The starting design is a 113-residue nanobody (VHH) modelled against a YchJ family protein from Thiomicrospira. All three of its CDR loops meet the target, at a site made mostly of loop residues.

Target sequence: MLNSNNSLPKSSKGCACTSGKKYSDCCQPLHNKTQPALTAEALMRSRFSGFCLGLTDYLLKSWCDTTRPNDLDLTDQPNWLKLVIYQTHMGLEKHAIGTVEFGAFYQHGEKLEEMREISQFQRNSNGQWCYLSGEIIS

Starting nanobody: QVQLQESGGGLVQPGGSLRLSCAASGTDFSIGSMGWYRQAPGKERELVASINIFGITKYAESVEGRFTISRDNVKNTLYLQMNSLKPEDTAMYYCRDNRRGSWGQGTQVTVSS

Modelled complex:
């Protein structure tokens, strides 16, 4: 007899960042802090899935110190459905800065809507990627 | 602590336009939903428009299609573009940081011939 787990998130579930990987092989190690984000894109994907999962503490801790808000209220966020990465500039393991242009798609009534953003990333004092700022360009 | 300062109110004829601004400052600034609210004499304060951290907006039915909320994250400024103004839009307009519950002091909008 199988136990029902339909109300619990499972690590084998496809990652909400829509990378095509399991959550356990994609964003979960970043959320659990067992691995750092190696690239700006990896951090951006982990922040998107963090929004999907309501991980307020992770989102705040992955913000750069100079732009981090004192708190973050996610109660007004839409139901995020998928993420599309359109372009990246720098943000690789050898780089100190990077940008990611992406579209975050959500359900609005019966329509699929897109929030499009160019996000900027840099290294913090520990050498880890952090989210600096974003410009919404929908 | 966030400080909010509204401007741009005034007297305008029906059918006219106004643009309200709300400058946000302070060391305790938070990123969250912001909104414009209004209160007419003898009435309760009501939501006019809101915008969340993702740029997604909501509007009261009475202003839909006529008002546009926006914000400039570089200037930390919230805007309300009000077009096709009607006498029933007459009210004190308040900017609000919905996360902190902080209010500005308000700016009066009066629409009359």
């Amino acid at each position: 007899m199988l136990n029902s787990n339909n109300s619990l998130p499972k690590s084998s579930k496809g990652c909400a960042c829509t990378s095509g990987k399991k959550y356990s092989d994609c964003c979960q190690p970043l959320h659990n802090k067992t691995q750092p984000a190696l690239t700006a894109e990896a951090l951006m994907r982990s922040r998107f899935s963090g929004f999907c999962l309501g991980l307020t503490d992770y989102l705040l801790k992955s913000w750069c110190d100079t732009t981090r808000p004192n708190d973050l209220d996610l109660t007004d966020q839409p139901n995020w459905l998928k993420l599309v990465i359109y372009q990246t500039h720098m943000g690789l393991e050898k780089h100190a800065i990077g940008t990611v242009e992406f579209g975050a798609f959500y359900q609005h009534g019966e329509k699929l809507e897109e929030m499009r953003e160019i996000s900027q990333f840099q290294r913090n004092s520990n050498g880890q990627w952090c989210y600096l700022s974003g410009e919404i360009i929908s | 602590q966030v400080q909010l300062q509204e401007s741009g109110g005034g007297l305008v004829q029906p059918g006219g336009s106004l643009r309200l601004s709300c400058a946000a400052s302070g060391t305790d600034f938070s990123i969250g939903s912001m909104g414009w609210y209004r209160q007419a004499p003898g009435k309760e304060r009501e939501l006019v428009a809101s915008i969340n951290i993702f740029g997604i907006t909501k509007y009261a039915e009475s202003v839909e299609g006529r008002f546009t909320i926006s914000r400039d994250n570089v200037k930390n400024t919230l805007y309300l573009q009000m077009n096709s103004l009607k006498p029933e839009d007459t009210a004190m307009y308040y900017c609000r940081d919905n996360r902190r519950g902080s209010w500005g002091q308000g700016t009066q909008v009066t629409v009359s011939s």

Residues are numbered sequentially along each chain, not by an antibody scheme. All structures and binding outcomes here are computed predictions, not measurements.

In CDR1, I31 rests against target W63 and P69, while D28 and S33 hydrogen bond to target N70 and D76, respectively. In CDR2, N52 bonds to the backbone of target D76, F54 sits among target F51, Q77, P78, W80 and M115, and I56 lies against target P78 and Y106. In CDR3, R99 forms salt bridges with target D71 and D73. Each mutant is made from, and compared with, the best design so far, which we call the parent.

## Mutant 1: D28T, F29Y, R99F

In the parent, D28 bonds to target N70, F29 grazes target P69 and N70, and R99 pairs with target D71 and D73. Relative to the parent, these swaps are predicted to leave complex formation about the same, and they are not kept.

T28 loses the hydrogen bond, but Y29 leans on target P69 and makes a backbone bond with N70. F99 gives up the salt bridges and lies along target D71, L72 and D73. Binder I31 and N52 also gain contacts, so gains and losses may cancel.

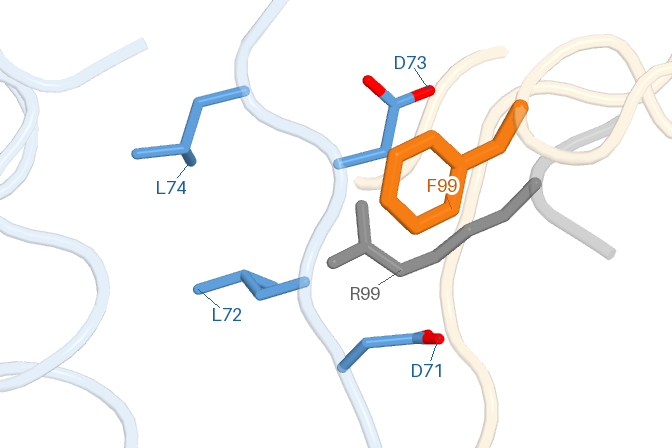
R99F beside target D71, L72, D73 and L74, with the old side chain gray, the new one orange and the target residues blue. Only one of the repeated predictions is pictured each time, with dashes for its possible hydrogen bonds; the text goes by what most predictions agree on, which may be fewer bonds.

## Mutant 2: I53R, I56Q

Binder I53 only brushes target F51, L72 and I136, while I56 sits against target P78 and Y106. When you put both swaps into the binder, predicted affinity falls sharply, and the parent stays.

The mutant cannot be placed reliably, so there are no new contacts to read. Plausibly, charged or polar groups suit these largely nonpolar surroundings poorly, though either swap could be responsible.

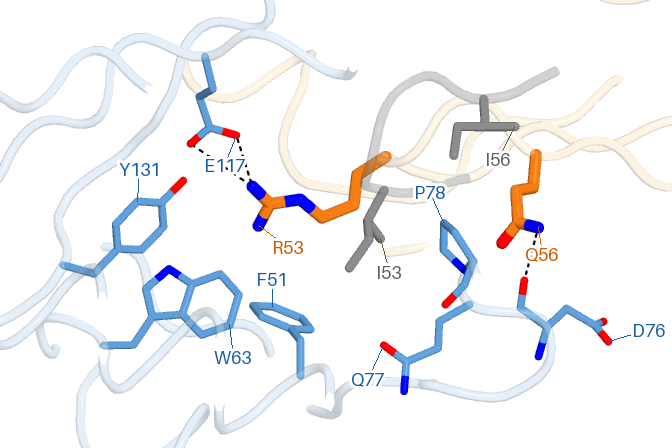
I53R and I56Q with target residues including F51, W63, D76, Q77 and P78.

## Mutant 3: I31Y, S33T

In CDR1, I31 contacts target W63 and P69, and S33 bonds to target D76. This mutant is predicted to be affinity-enhancing, and it becomes the parent.

Y31 keeps both contacts, reaches target L72 and makes a backbone-to-backbone hydrogen bond with D73. T33 retains a hydroxyl and the bond to target D76. The larger ring may cover the hydrophobic patch better, but we cannot divide the credit between the swaps.

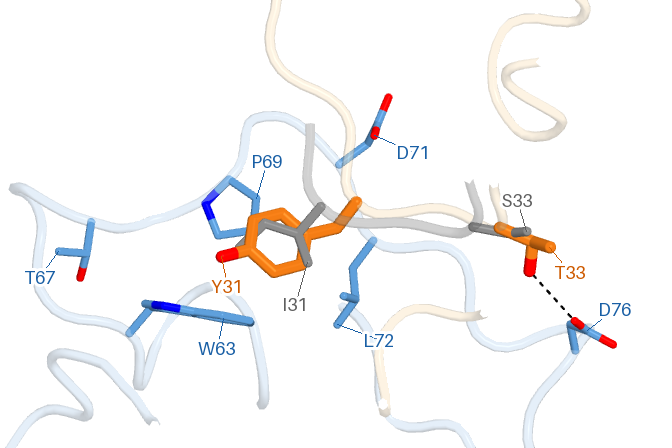
I31Y and S33T with target residues including W63, P69, L72 and D76.

## Mutant 4: T33K, F54L, R100H

Here T33 bonds to target D76, F54 occupies the pocket around target F51, W80 and M115, and R100 forms a salt bridge with target D71. Once these swaps are in the sequence, affinity is expected to be much lower, so none is carried forward.

No dependable pose emerges. Each swap could do harm: lysine replaces a compact hydroxyl-bearing side chain, leucine removes a ring, and histidine is mostly uncharged.

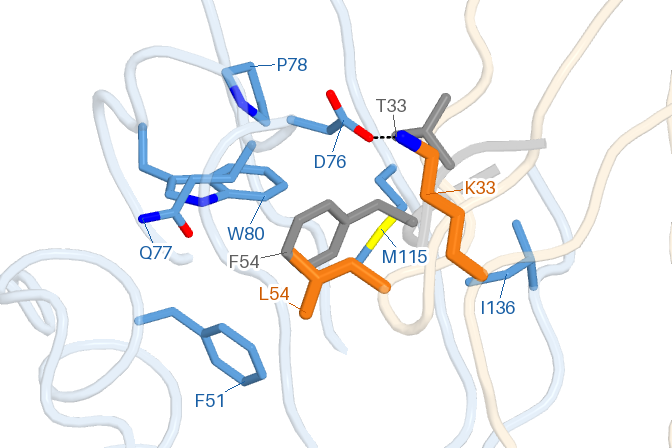
F54L and T33K with target residues including F51, D76, W80 and M115.

## Mutant 5: F54W, I56S

Binder F54 and I56 both touch target P78, with F54 extending into the pocket and I56 toward target Y106. Relative to the parent, the pair is predicted to strongly disfavor complex formation and is dropped.

The binding geometry is uncertain. Tryptophan is still aromatic but may be too bulky, and serine removes most of the nonpolar surface at position 56. Either could explain the result.

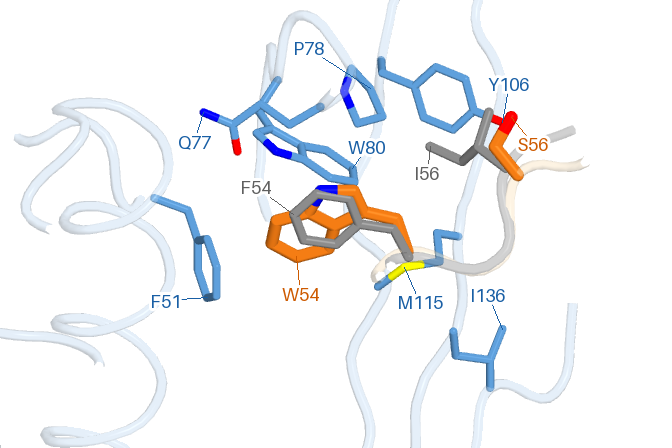
F54W and I56S with target residues including F51, P78, W80 and Y106.

## Mutant 6: Y31D, F54N, R99K

Binder Y31 covers target W63, P69 and L72, F54 fills its pocket, and R99 lies on target D71 and D73, pairing with D71. When you make all three swaps, computed affinity drops steeply, and the parent stands.

Again no pose can be trusted. Lysine preserves the charge at 99, so the likelier cause is trading two rings for small polar groups that face hydrophobic surfaces.

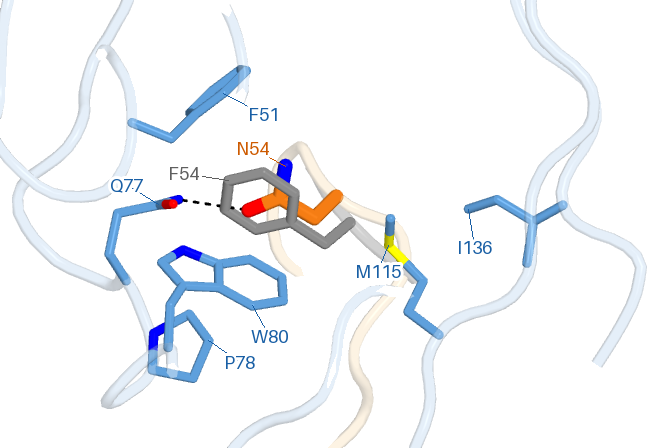
F54N among target F51, Q77, P78, W80, M115 and I136.

## Mutant 7: N52F

In CDR2, N52 hydrogen bonds to the backbone of target D76. The prediction classes N52F as affinity-lowering, so asparagine stays.

F52 rests against target D76, but its ring cannot supply that bond. Binder I53 gains contact with target F51, while F54 loses target Q77 and P78. The extra bulk seems to disturb the neighboring packing as well as removing a polar anchor.

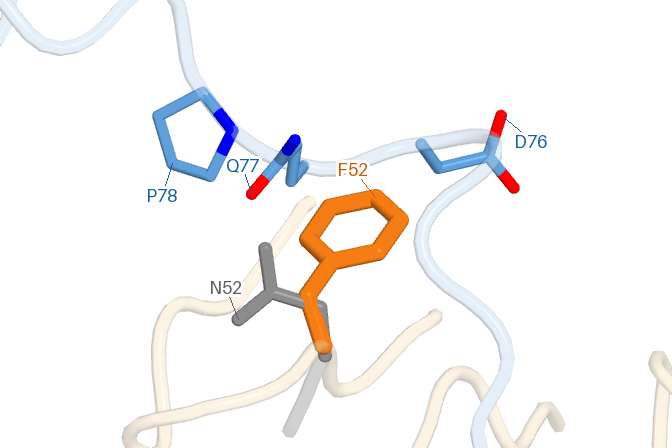
N52F beside target D76, Q77 and P78.

## Mutant 8: F54I

This swap changes only the binder ring that contacts target F51, Q77, P78, W80 and M115. Once F54I is in the sequence, predicted affinity is far lower, and the parent is retained.

The mutant has no reliable placement, but the loss can be assigned to one position. Isoleucine is also hydrophobic, which suggests that the pocket needs the flat shape and reach of phenylalanine.

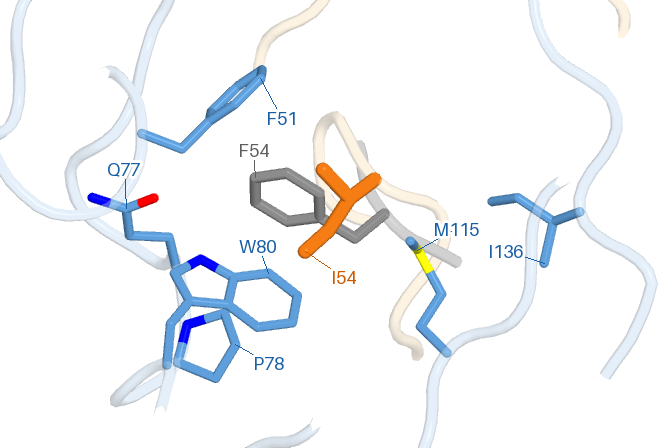
F54I among target F51, Q77, P78, W80, M115 and I136.

## Mutant 9: Y31W

Binder Y31 lies on target W63, P69 and L72 and shares a backbone bond with D73. Relative to the parent, Y31W seems to leave modelled complex formation essentially unaffected, so tyrosine remains.

W31 keeps all these contacts, and binder T33 adds a backbone hydrogen bond to target D73. This patch apparently accepts either ring, with no particular need for the tyrosine hydroxyl.

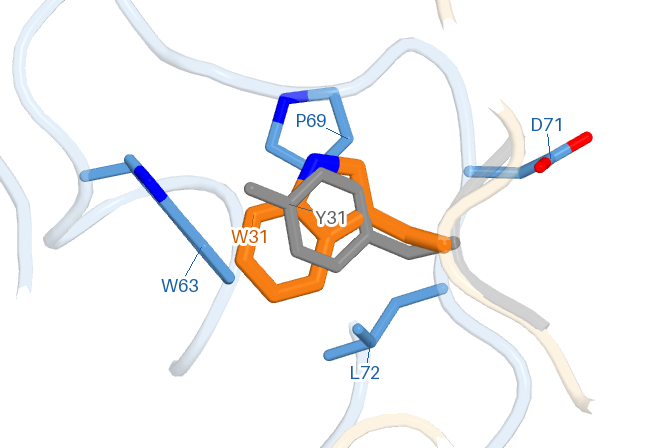
Y31W beside target W63, P69, D71 and L72.

## Mutant 10: F29L, F54L

Binder F29 only skims target N70, whereas F54 is surrounded by its pocket. When you put leucine at both positions, predicted affinity falls a long way, and neither swap is kept.

There is no clear pose to inspect. Given the result with F54I, losing the ring at 54 is the likelier cause, although F29L may contribute.

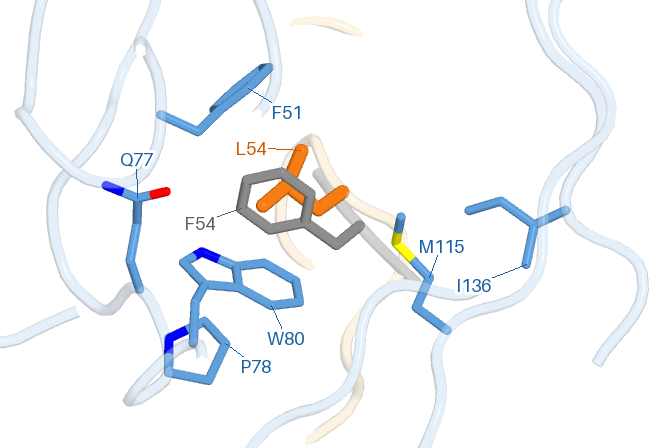
F54L among target F51, Q77, P78, W80, M115 and I136.

## Mutant 11: K58R

In CDR2, K58 forms a salt bridge with target D76. K58R is predicted to be affinity-preserving, and the parent keeps its lysine.

R58 makes no persistent contact with the target. The salt bridge therefore probably contributes little, as is common for charge pairs exposed to water.

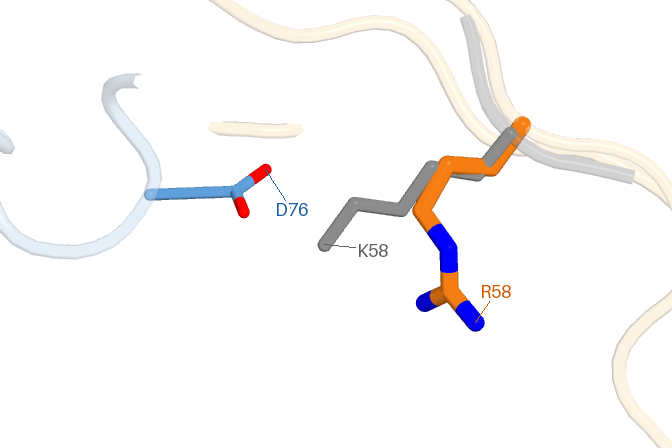
K58R near target D76.

## Mutant 12: R99F

In CDR3, R99 lies against target D71 and D73 and pairs its charge with D71. Once R99F is in the sequence, affinity is expected to be higher, and this mutant becomes the parent.

F99 touches both target aspartates and adds L72, while binder T33 gains a backbone hydrogen bond to target D73. Better packing along this loop seems to outweigh the salt bridge. The same swap brought no net gain in mutant 1, where CDR1 was different, so context appears to matter.

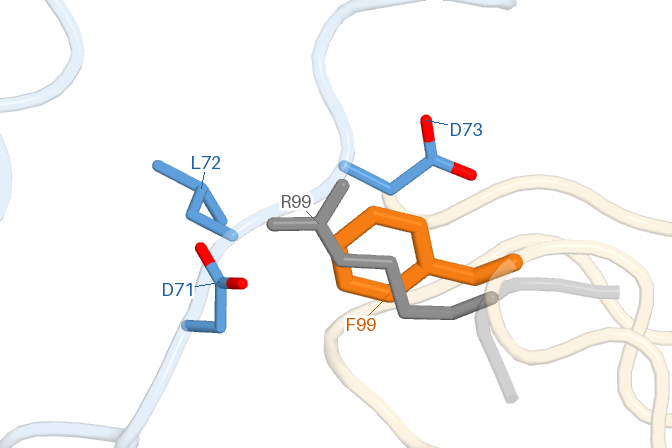
R99F against target D71, L72 and D73.

## Mutant 13: N52R, F54L, R100P

In this parent, N52 bonds to the backbone of target D76, F54 contacts target F51, Q77, W80 and M115, and R100 just reaches target D71. Relative to the parent, these swaps are predicted to disfavor complex formation heavily and are discarded.

R52 keeps the backbone bond, forms a salt bridge with target D76 and touches P78. L54 loses target Q77, and P100 has no lasting contact. The pose shifts: CDR1 gains bonds to target D71, but F99 leaves target D71 and L72, and T33 loses its bond to target D73. The new polar contacts apparently cannot repay the disrupted fit.

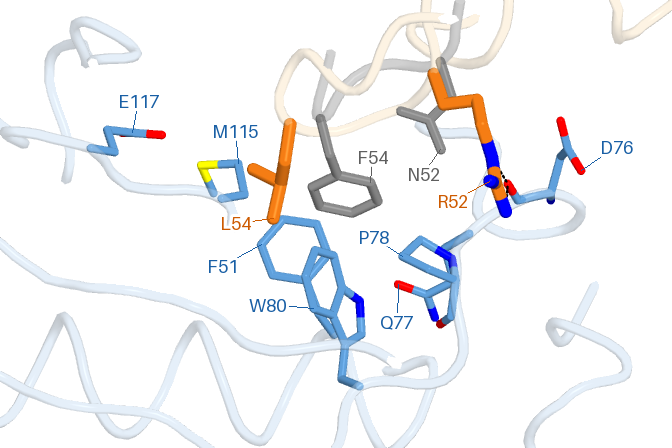
F54L and N52R with target residues including F51, D76, P78, W80 and M115.

## Mutant 14: F29Y, S30R, G32T

In CDR1, F29 and S30 make no stable contact, and G32 only grazes target D73. When you put these swaps into the binder, predicted affinity rises, and all three pass into the new parent.

Y29 still has no stable partner, but R30 bonds to the backbone of target G134, and T32 presses against target D73. Meanwhile T33 loses its bond to target D76, and F99 loses target L72. The added reach at 30 and 32 plausibly outweighs these losses, though no swap is tested alone.

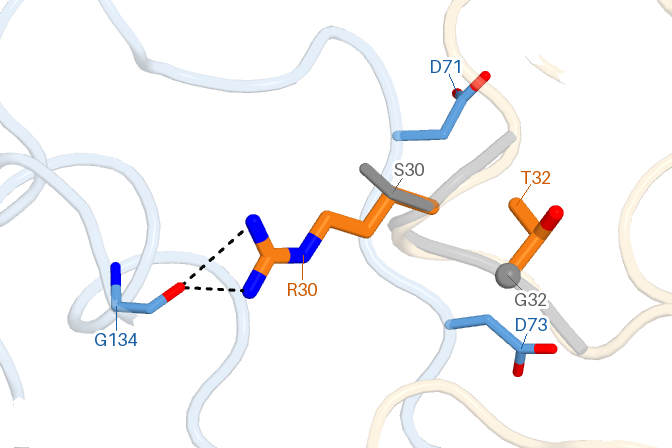
G32T and S30R with target D71, D73 and G134.

## Mutant 15: S50Y, F99H

Binder S50 lightly touches target D76, and F99 lies over target D71 and D73. This mutant is predicted to be strongly affinity-lowering, so the parent stays.

Y50 now contacts target D76, while binder N52 loses its packing there and K58 its salt bridge. H99 keeps both contacts and adds a hydrogen bond to target D71. Crowding around target D76 or a more polar ring at 99 may hurt, but the contacts do not clearly explain so large a drop.

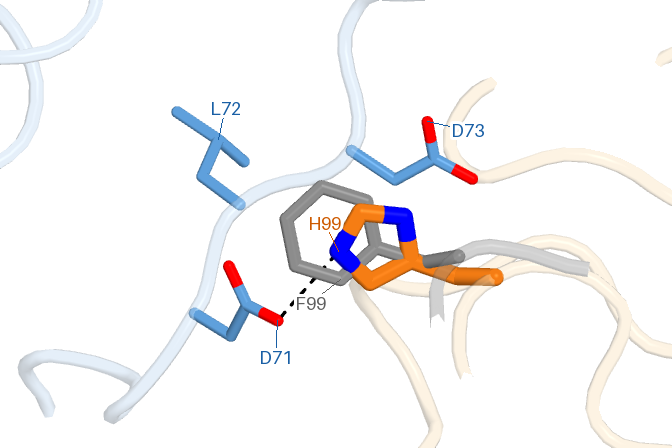
F99H against target D71, L72 and D73.

## Mutant 16: N52D, I56M

Binder N52 touches target D76 and bonds to its backbone, and I56 sits on target P78 and Y106. Once both swaps are in the sequence, computed affinity is much lower, and they are not adopted.

No convincing pose results. Aspartate lacks the amide donor of asparagine and may be repelled by target D76, while flexible methionine may fit less snugly than isoleucine. Their effects cannot be separated.

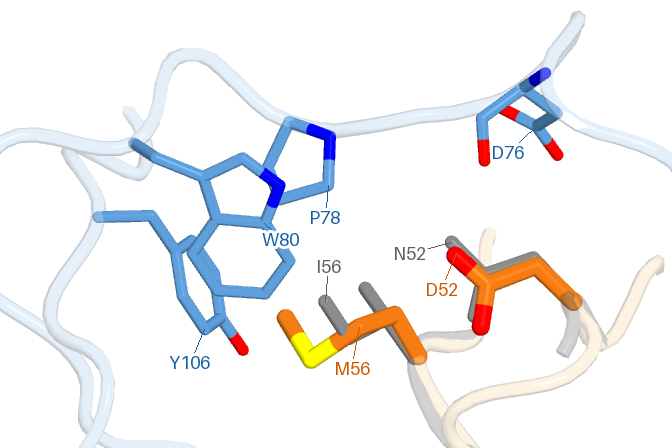
I56M and N52D laid onto the parent's pose, with target D76, P78, W80 and Y106.

## What this target wants

The best design is mutant 14, which carries F29Y, S30R, I31Y, G32T, S33T and R99F. It is predicted to bind far better than the start, with moderate confidence in the modelled interface.

Final nanobody: QVQLQESGGGLVQPGGSLRLSCAASGTDYRYTTMGWYRQAPGKERELVASINIFGITKYAESVEGRFTISRDNVKNTLYLQMNSLKPEDTAMYYCRDNFRGSWGQGTQVTVSS

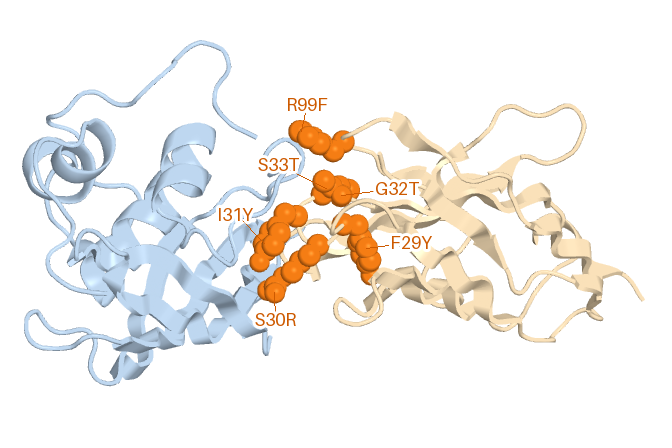
The final complex, with the target pale blue, the binder pale orange and the side chains that differ from the start as orange spheres.

The predictions most clearly favor phenylalanine at binder position 54, in the pocket around target F51, W80 and M115. Every mutant that replaces it fares far worse, although only isoleucine is tested alone. They also favor a large aromatic at 31, tyrosine or tryptophan, over target W63, P69 and L72. At 99 they prefer phenylalanine to arginine, even beside the acidic target D71 and D73.

Around these rings, they favor asparagine at 52 for its bond to the backbone of target D76. More tentatively, they favor isoleucines at 53 and 56, threonines at 32 and 33 against target D73, and arginine at 30 reaching target G134, all positions changed only alongside others. Position 58 accepts lysine or arginine.

They argue against crowding target D76 with rings, placing a negative charge beside it, or making the hydrophobic contacts of CDR2 polar. On this target, a close fit and hydrogen bonds to the backbone appear to matter more for predicted binding than salt bridges do.